Client: One glutamate on a target helix draws hydrogen bonds from a whole stretch of my nanobody's CDR3. The target is an Activator of Hsp90 ATPase homologue 1/2-like C-terminal domain-containing protein from Alphaproteobacteria.

Target sequence: MSQILNLNLEEFYPHPLERVWQALTDPAAISEWLMPCDFQPVVGHKFTIRGNATENWRGFTHCEVLTLEAPTLMEWLWESTDIEEPTRVSFELQSFQGGTKLSLRHTGTTTRKDIESLSSGWPQKLRQLKELLFNLEC

Starting nanobody: QVQLVESGGGLVQAGGSLRLSCAASGIDFSYLIVAWYRQDPGKQRALVARILGASLIRYDDSVKGRFTISRDNAKNTVHLQMNSLKPEDTAVYYCNALSIGLGLDYWGQGTQVTVSS

Folding the sequences together gives this model.
Amino acid sequence: MSQILNLNLEEFYPHPLERVWQALTDPAAISEWLMPCDFQPVVGHKFTIRGNATENWRGFTHCEVLTLEAPTLMEWLWESTDIEEPTRVSFELQSFQGGTKLSLRHTGTTTRKDIESLSSGWPQKLRQLKELLFNLEC
Amino acid sequence: QVQLVESGGGLVQAGGSLRLSCAASGIDFSYLIVAWYRQDPGKQRALVARILGASLIRYDDSVKGRFTISRDNAKNTVHLQMNSLKPEDTAVYYCNALSIGLGLDYWGQGTQVTVSS
Repeated sequence: MSQILNLNLEEFYPHPLERVWQALTDPAAISEWLMPCDFQPVVGHKFTIRGNATENWRGFTHCEVLTLEAPTLMEWLWESTDIEEPTRVSFELQSFQGGTKLSLRHTGTTTRKDIESLSSGWPQKLRQLKELLFNLEC
Repeated sequence: QVQLVESGGGLVQAGGSLRLSCAASGIDFSYLIVAWYRQDPGKQRALVARILGASLIRYDDSVKGRFTISRDNAKNTVHLQMNSLKPEDTAVYYCNALSIGLGLDYWGQGTQVTVSS
């Protein structure tokens, strides 16, 4: 059954906006905080995120870079299922209180299992980005 | 089998330059966090420089402006260009390769750098 996906998350990173942007968009950094993949920061670049399949995820997601407006906005198409149209995820950065606020929005129409997977997965990945930035600073 | 091999150490006069290289086999360096550490006699290893990807670079304050870390992904190597060397830079220099996500943490055997007055 198709359901509406409307996920909105915010996270604060106590690092300069440019540093957060570099970690968010660097191909090697993405492999650390998100998952190993062949991402490149180029509009129209297609890449695939691969991992171990779970009850709620087939084990791979096809993506395409839709928008890249350095240093504040990146958007991807996100295709986690064979059945539904791709969804859209955006990462938006804003300078905030001596650091950086990241707003993640993931919207579209997809399956209930995909919504459950995304809703639990994105908070974990944003925490991994925080850990990466902390380790790189030290 | 993963191996990190440092090279380029040696004896140099103060004010001189050396270029260290860390070559990896058995693992692809291009997606790893790679760092140079140095160890003074009787002390713990200390970070000199760290690189992830193209531009996520950090230097210890004592080497900023004198040392440059860089990577050559085609050759699976990372370099440390050391300019304006001082006797205080005398140490064993170690290459470290790390992935937090994969739980990988590899070290080379070290290369001696000696800077004479």

What holds them together?

Consultant: Everything I say about structures and binding comes from computational prediction, with nothing measured. Numbering runs sequentially along each chain, without an antibody scheme.

That glutamate is Glu32, bonded by the binder's Ser99 and the backbones of Ile100 and Gly101. In CDR2, Leu52 rests against a hydrophobic patch formed by the target's Ala28, Ala29, Leu132 and Leu136. The binder's Leu56 lies along target Arg19, Gln22, Ala23, Asp26 and Leu136. Each round makes swaps in the binder and is compared with the parent sequence, the best design so far.

Client: What happens with R50K, S55P and L56D?

Consultant: Predicted binding is much weaker, and no reliable pose emerges. The binder's Arg50 bonds to the backbone of target Asn135, which a shorter lysine may not reach. Aspartate at 56 would also put negative charge beside the target's Asp26. Either could contribute.

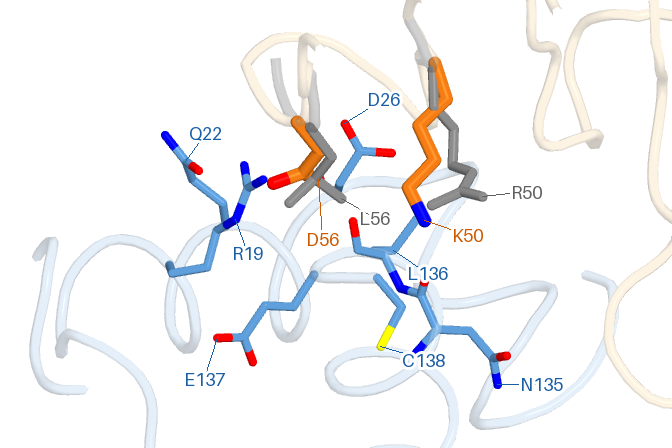
L56D and R50K laid onto the parent's pose, with old side chains gray, new ones orange and target residues, including Asp26 and Asn135, blue. The close-ups each come from a single predicted structure, whose polar contacts are dashed; a bond that most other predictions lack is treated as absent in the text.

Client: And R50Y, S55G, L56G and G101S?

Consultant: They underperform badly in silico, leaving the pose uncertain. Glycine removes Leu56's whole side chain, and tyrosine is unlikely to copy Arg50's bonding, though no single swap can be blamed.

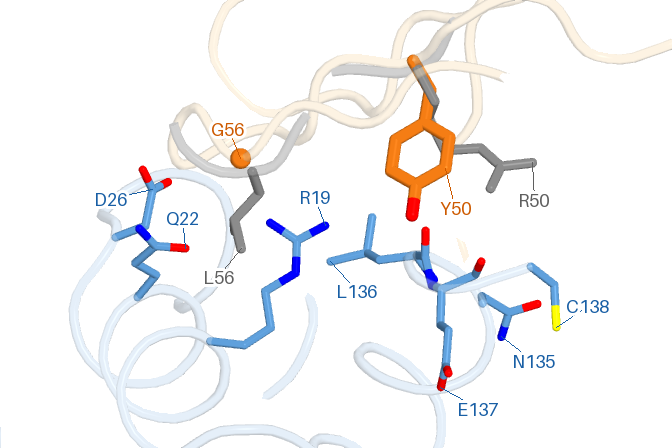
L56G and R50Y laid onto the parent's pose, near target Gln22, Asp26 and Asn135.

Client: What about L52F, A54P, S55D and L98G?

Consultant: Predicted binding drops sharply, with no dependable placement. The binder's Ala54 makes a backbone hydrogen bond to target Asp26. Proline has no amide hydrogen to donate, and a neighboring aspartate could repel Asp26.

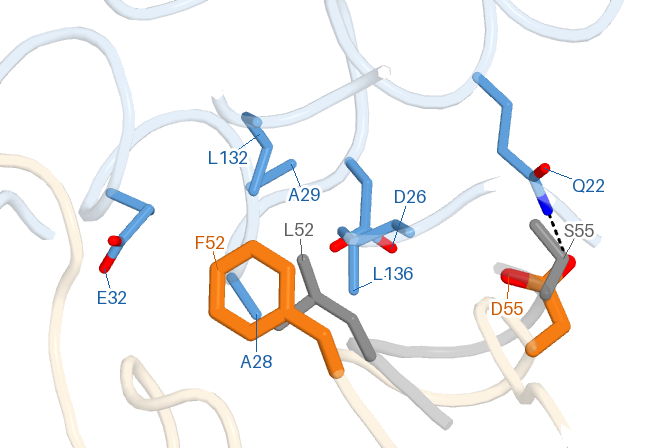
L52F and S55D with target Asp26, Ala28, Ala29 and Leu136.

Client: How do I33M, L56F and I100N fare?

Consultant: That variant underperforms in silico by a wide margin, and its pose is unresolved. In the parent sequence, Ile33 touches target Leu136 and Ile100 meets Asn135. Reshaping these along with Leu56 may spoil the fit.

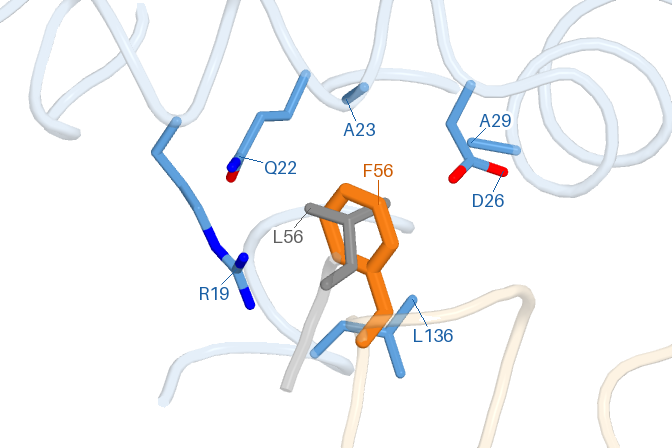
L56F with target Arg19, Gln22, Ala23 and Leu136.

Client: R58Y on its own?

Consultant: It outperforms the parent sequence in silico and takes its place. The binder's Arg58 bonds to the backbone of target Glu137 and touches Glu137 and Cys138. Tyrosine keeps only the packing against Glu137, while the binder's Leu56 loses Arg19. These contacts don't explain the gain.

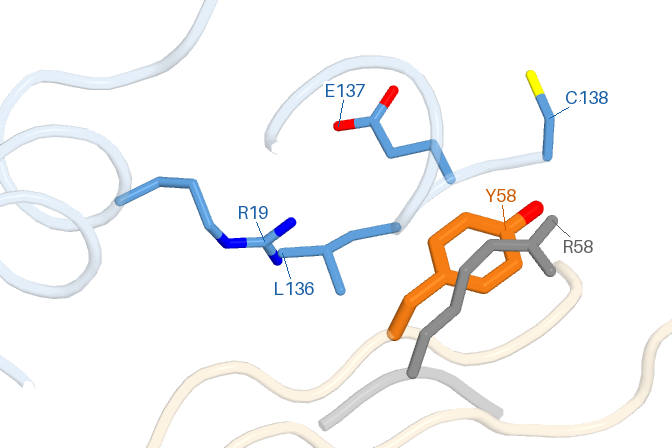
R58Y with target Arg19, Leu136, Glu137 and Cys138.

Client: From there, R50Y, L56I, Y58H and S99L?

Consultant: Predicted binding is far weaker, without a trustworthy pose. Leucine cannot supply Ser99's hydroxyl to target Glu32. The variant also gives up Arg50, which in this parent bonds to the backbones of target Asn135 and Leu136. Those polar losses are plausible causes.

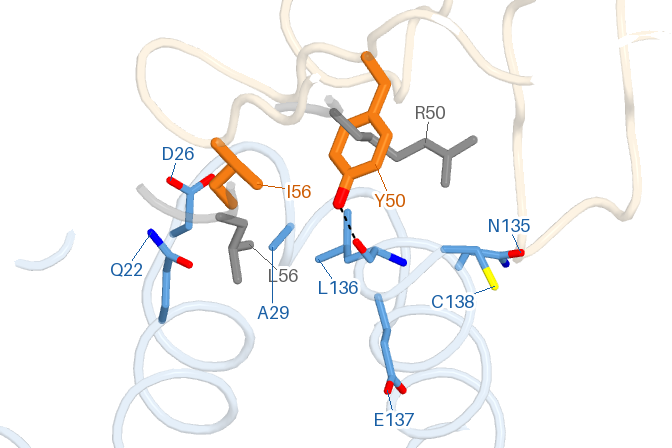
L56I and R50Y with target Gln22, Asn135 and Leu136.

Client: What do L52F, G53A, L56M and Y58L do?

Consultant: They underperform heavily in silico, and the binder has no clear position. The binder's Gly53 only grazes target Asp26 and Ala28, but enlarging it and Leu52 together might crowd the loop.

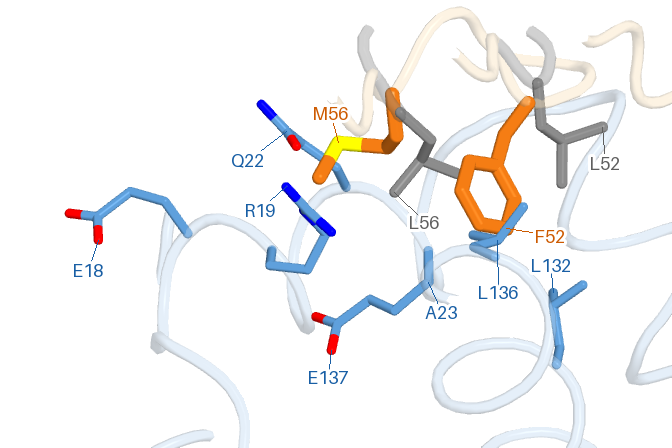
L56M and L52F laid onto the parent's pose, near target Gln22, Ala23, Leu132 and Leu136.

Client: And L52Y, G53I and I57Y?

Consultant: Predicted binding falls steeply, again with an unsettled pose. The binder's Ile57 bonds to target Arg19 through its backbone, which tyrosine could in principle preserve. Bulk at 52 and 53 is a possible cause, though it isn't isolated.

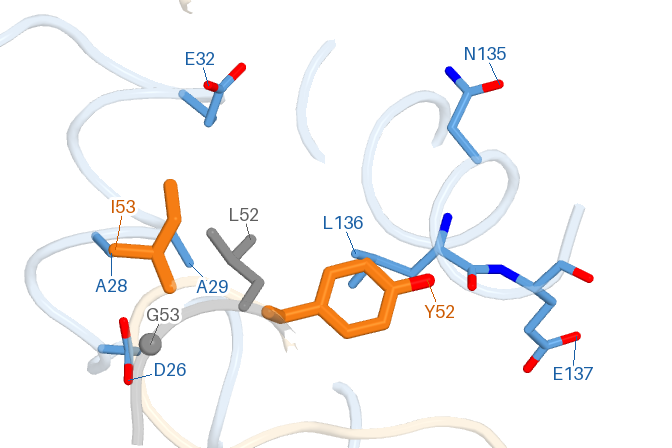
L52Y and G53I laid onto the parent's pose, near target Asp26, Ala28, Ala29 and Leu136.

Client: How does S55T compare?

Consultant: Predicted binding is about unchanged, so the parent sequence stays. Threonine keeps serine's contact with target Gln22 and adds a hydrogen bond to Asp26, while the binder's Ile100 reaches Leu132. An extra hydrogen bond need not pay, perhaps because exposed polar groups already bond to water.

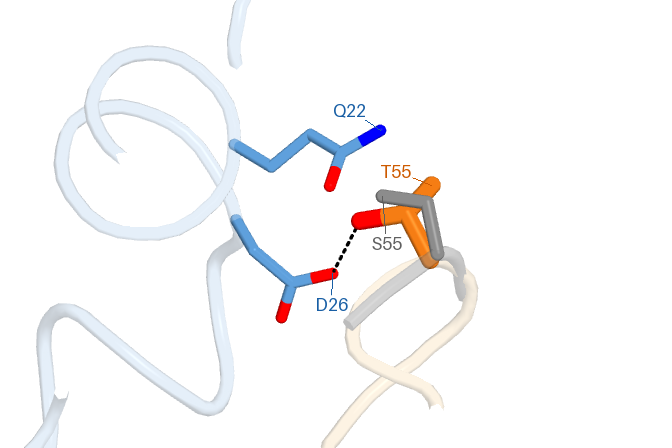
S55T with target Gln22 and Asp26.

Client: What about Y31F, L98R and I100F?

Consultant: Predicted binding is stronger, and all three carry forward. The binder's Phe31 keeps tyrosine's contacts with target Pro27, Ala28 and Ser31. Phe100 retains the backbone bond to Glu32 and the packing against Asn135. Arg98 only brushes Glu32, though its charge may suit that acid. The binder's Tyr58 also spreads onto target Arg19 and Leu136. No swap can take the credit alone.

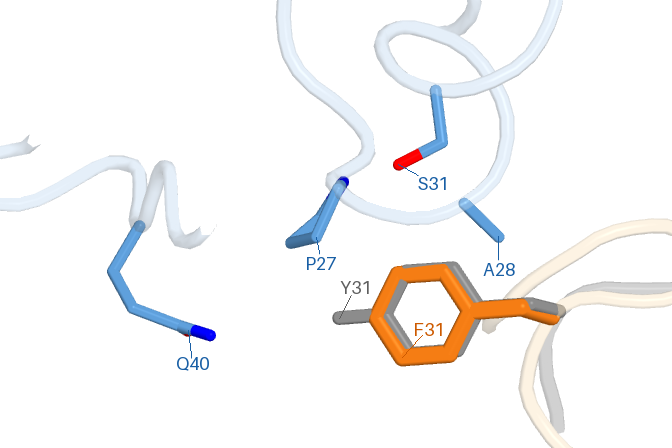
Y31F with target Pro27, Ala28, Ser31 and Gln40.

Client: Then A54V, S55T, F100Y and G101A?

Consultant: This set outperforms in silico and becomes the parent sequence. Val54 keeps the backbone bond to target Asp26, and Thr55 adds backbone and side-chain bonds to it. Tyr100 preserves phenylalanine's contacts, while Ala101 adds packing against target Glu32 to its backbone bond. Since S55T alone made no clear difference earlier, the gain probably involves its companions.

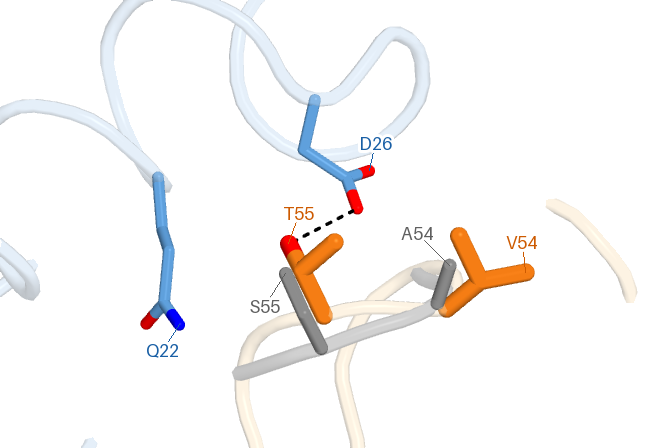
S55T and A54V with target Gln22 and Asp26.

Client: What follows from L52F, V54K, Y58F and A101W?

Consultant: Predicted binding is much weaker. Phe52 extends to target Glu32 and Trp101 to Pro36, while Lys54 and Phe58 keep their predecessors' contacts. However, the binder's Thr55 loses its bonds to Asp26. The larger rings may gain contact at the cost of displacing CDR2.

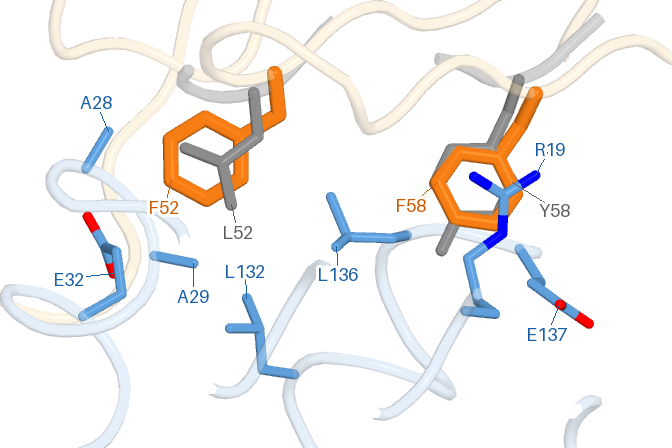
L52F and Y58F with target Arg19, Glu32, Leu132 and Leu136.

Client: And F31Y, I33V and G53A?

Consultant: The variant underperforms markedly in silico. Phe31 barely reaches the target in this parent, whereas tyrosine meets Pro27 and Ala28 and bonds to Gln40. Val33 still touches target Leu136, as the binder's Leu56 now does. Yet Thr55 again lets go of Asp26, perhaps because a methyl at 53 alters the turn.

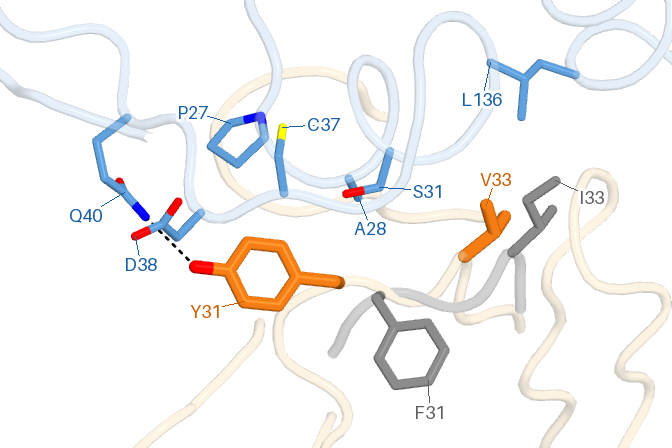
F31Y and I33V with target Pro27, Ala28, Gln40 and Leu136.

Client: L52Y by itself?

Consultant: Predicted binding is far weaker. Tyrosine covers the same target patch as leucine, but its neighbors rearrange. The binder's Ile33 leaves Leu136, Tyr58 leaves Arg19, and Thr55 loses its side-chain bond to Asp26. New backbone bonds from Gly53 and Leu56 to Asp26 don't compensate. I infer that the patch poorly accommodates a large ring, consistent with every aromatic variant at 52.

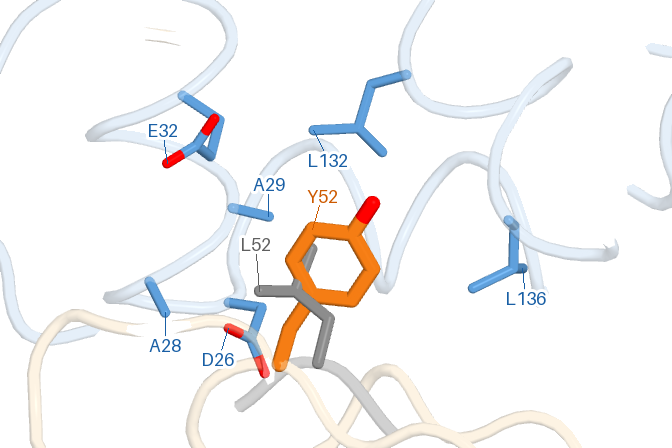
L52Y with target Ala28, Ala29, Leu132 and Leu136.

Client: What about Y58L?

Consultant: It underperforms in silico. Tyrosine spans target Arg19, Leu136 and Glu137, whereas leucine touches only Glu137. The binder's Leu56 picks up the other two, apparently without making up the loss. A broad ring seems better suited to bridging these helices.

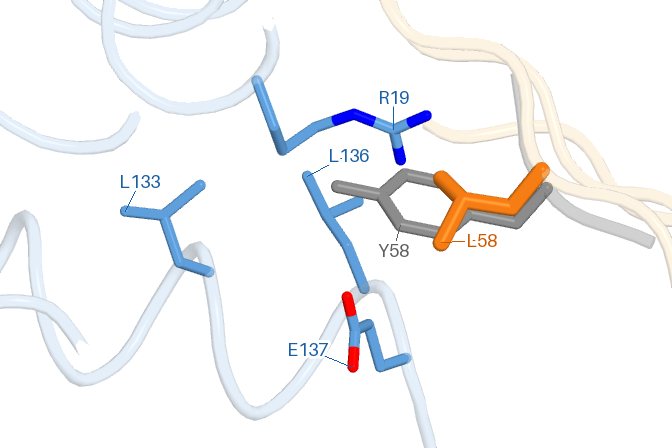
Y58L with target Arg19, Leu136 and Glu137.

Client: And V54Y, T55R, L56W and Y58A?

Consultant: Predicted binding weakens greatly. Trp56 spreads widely and bonds to target Asp26, but Tyr54 and Arg55 lose their predecessors' bonds there, and Ala58 touches only Cys138. The binder's Leu52 loses Ala29 and Leu132, and Ile33 loses Leu136. Despite new contacts with target Asn135 and Pro36, the hydrophobic center appears loosened.

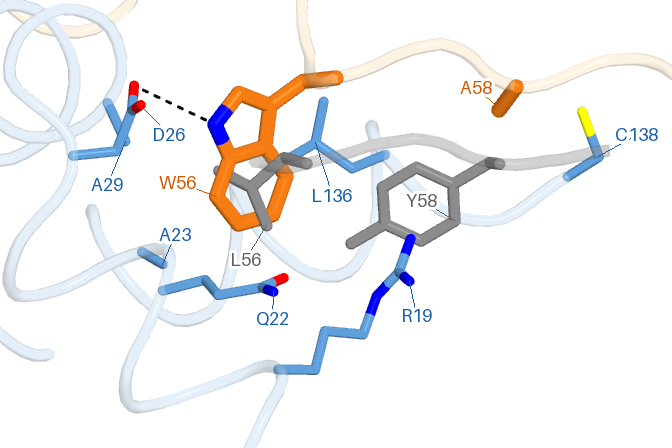
L56W and Y58A with target Arg19, Asp26, Leu136 and Cys138.

Client: Which design is best overall?

Consultant: The one carrying Y31F, A54V, S55T, R58Y, L98R, I100Y and G101A. It far outperforms the start in silico, and its predicted interface is confident.

Final sequence: QVQLVESGGGLVQAGGSLRLSCAASGIDFSFLIVAWYRQDPGKQRALVARILGVTLIYYDDSVKGRFTISRDNAKNTVHLQMNSLKPEDTAVYYCNARSYALGLDYWGQGTQVTVSS

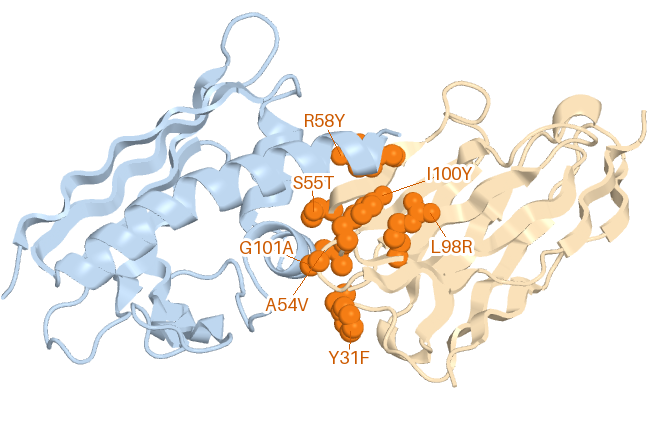
The whole final complex, with the target pale blue, the binder pale orange and side chains that differ from the start as orange spheres.

Client: So what does this target want from a binder?

Consultant: The predictions favor compact aliphatic side chains at the center: binder Leu52 against target Ala28, Ala29, Leu132 and Leu136, with Ile33 alongside. They favor tyrosine at 58, bridging target Arg19, Leu136 and Glu137. Single swaps support the choices at 52 and 58.

The other preferences rest mostly on combined swaps. Around target Asp26, the favored turn has Gly53, Val54 bonding through its backbone and Thr55 offering a hydroxyl. Binder Leu56 covers Gln22 and Ala23, and Arg50 bonds to the backbone of Asn135 and Leu136. Target Glu32 pairs with Ser99's hydroxyl and the backbones of an aromatic residue at 100 and a small one at 101.

The predictions argue against rings at 52, enlarging Gly53, and trading Tyr58 for a smaller side chain. Every variant replacing Arg50 or Leu56 also underperforms in silico, though always with other swaps present. Above all, they disfavor added bulk that gains contacts while disturbing the fit around Asp26 and Leu136.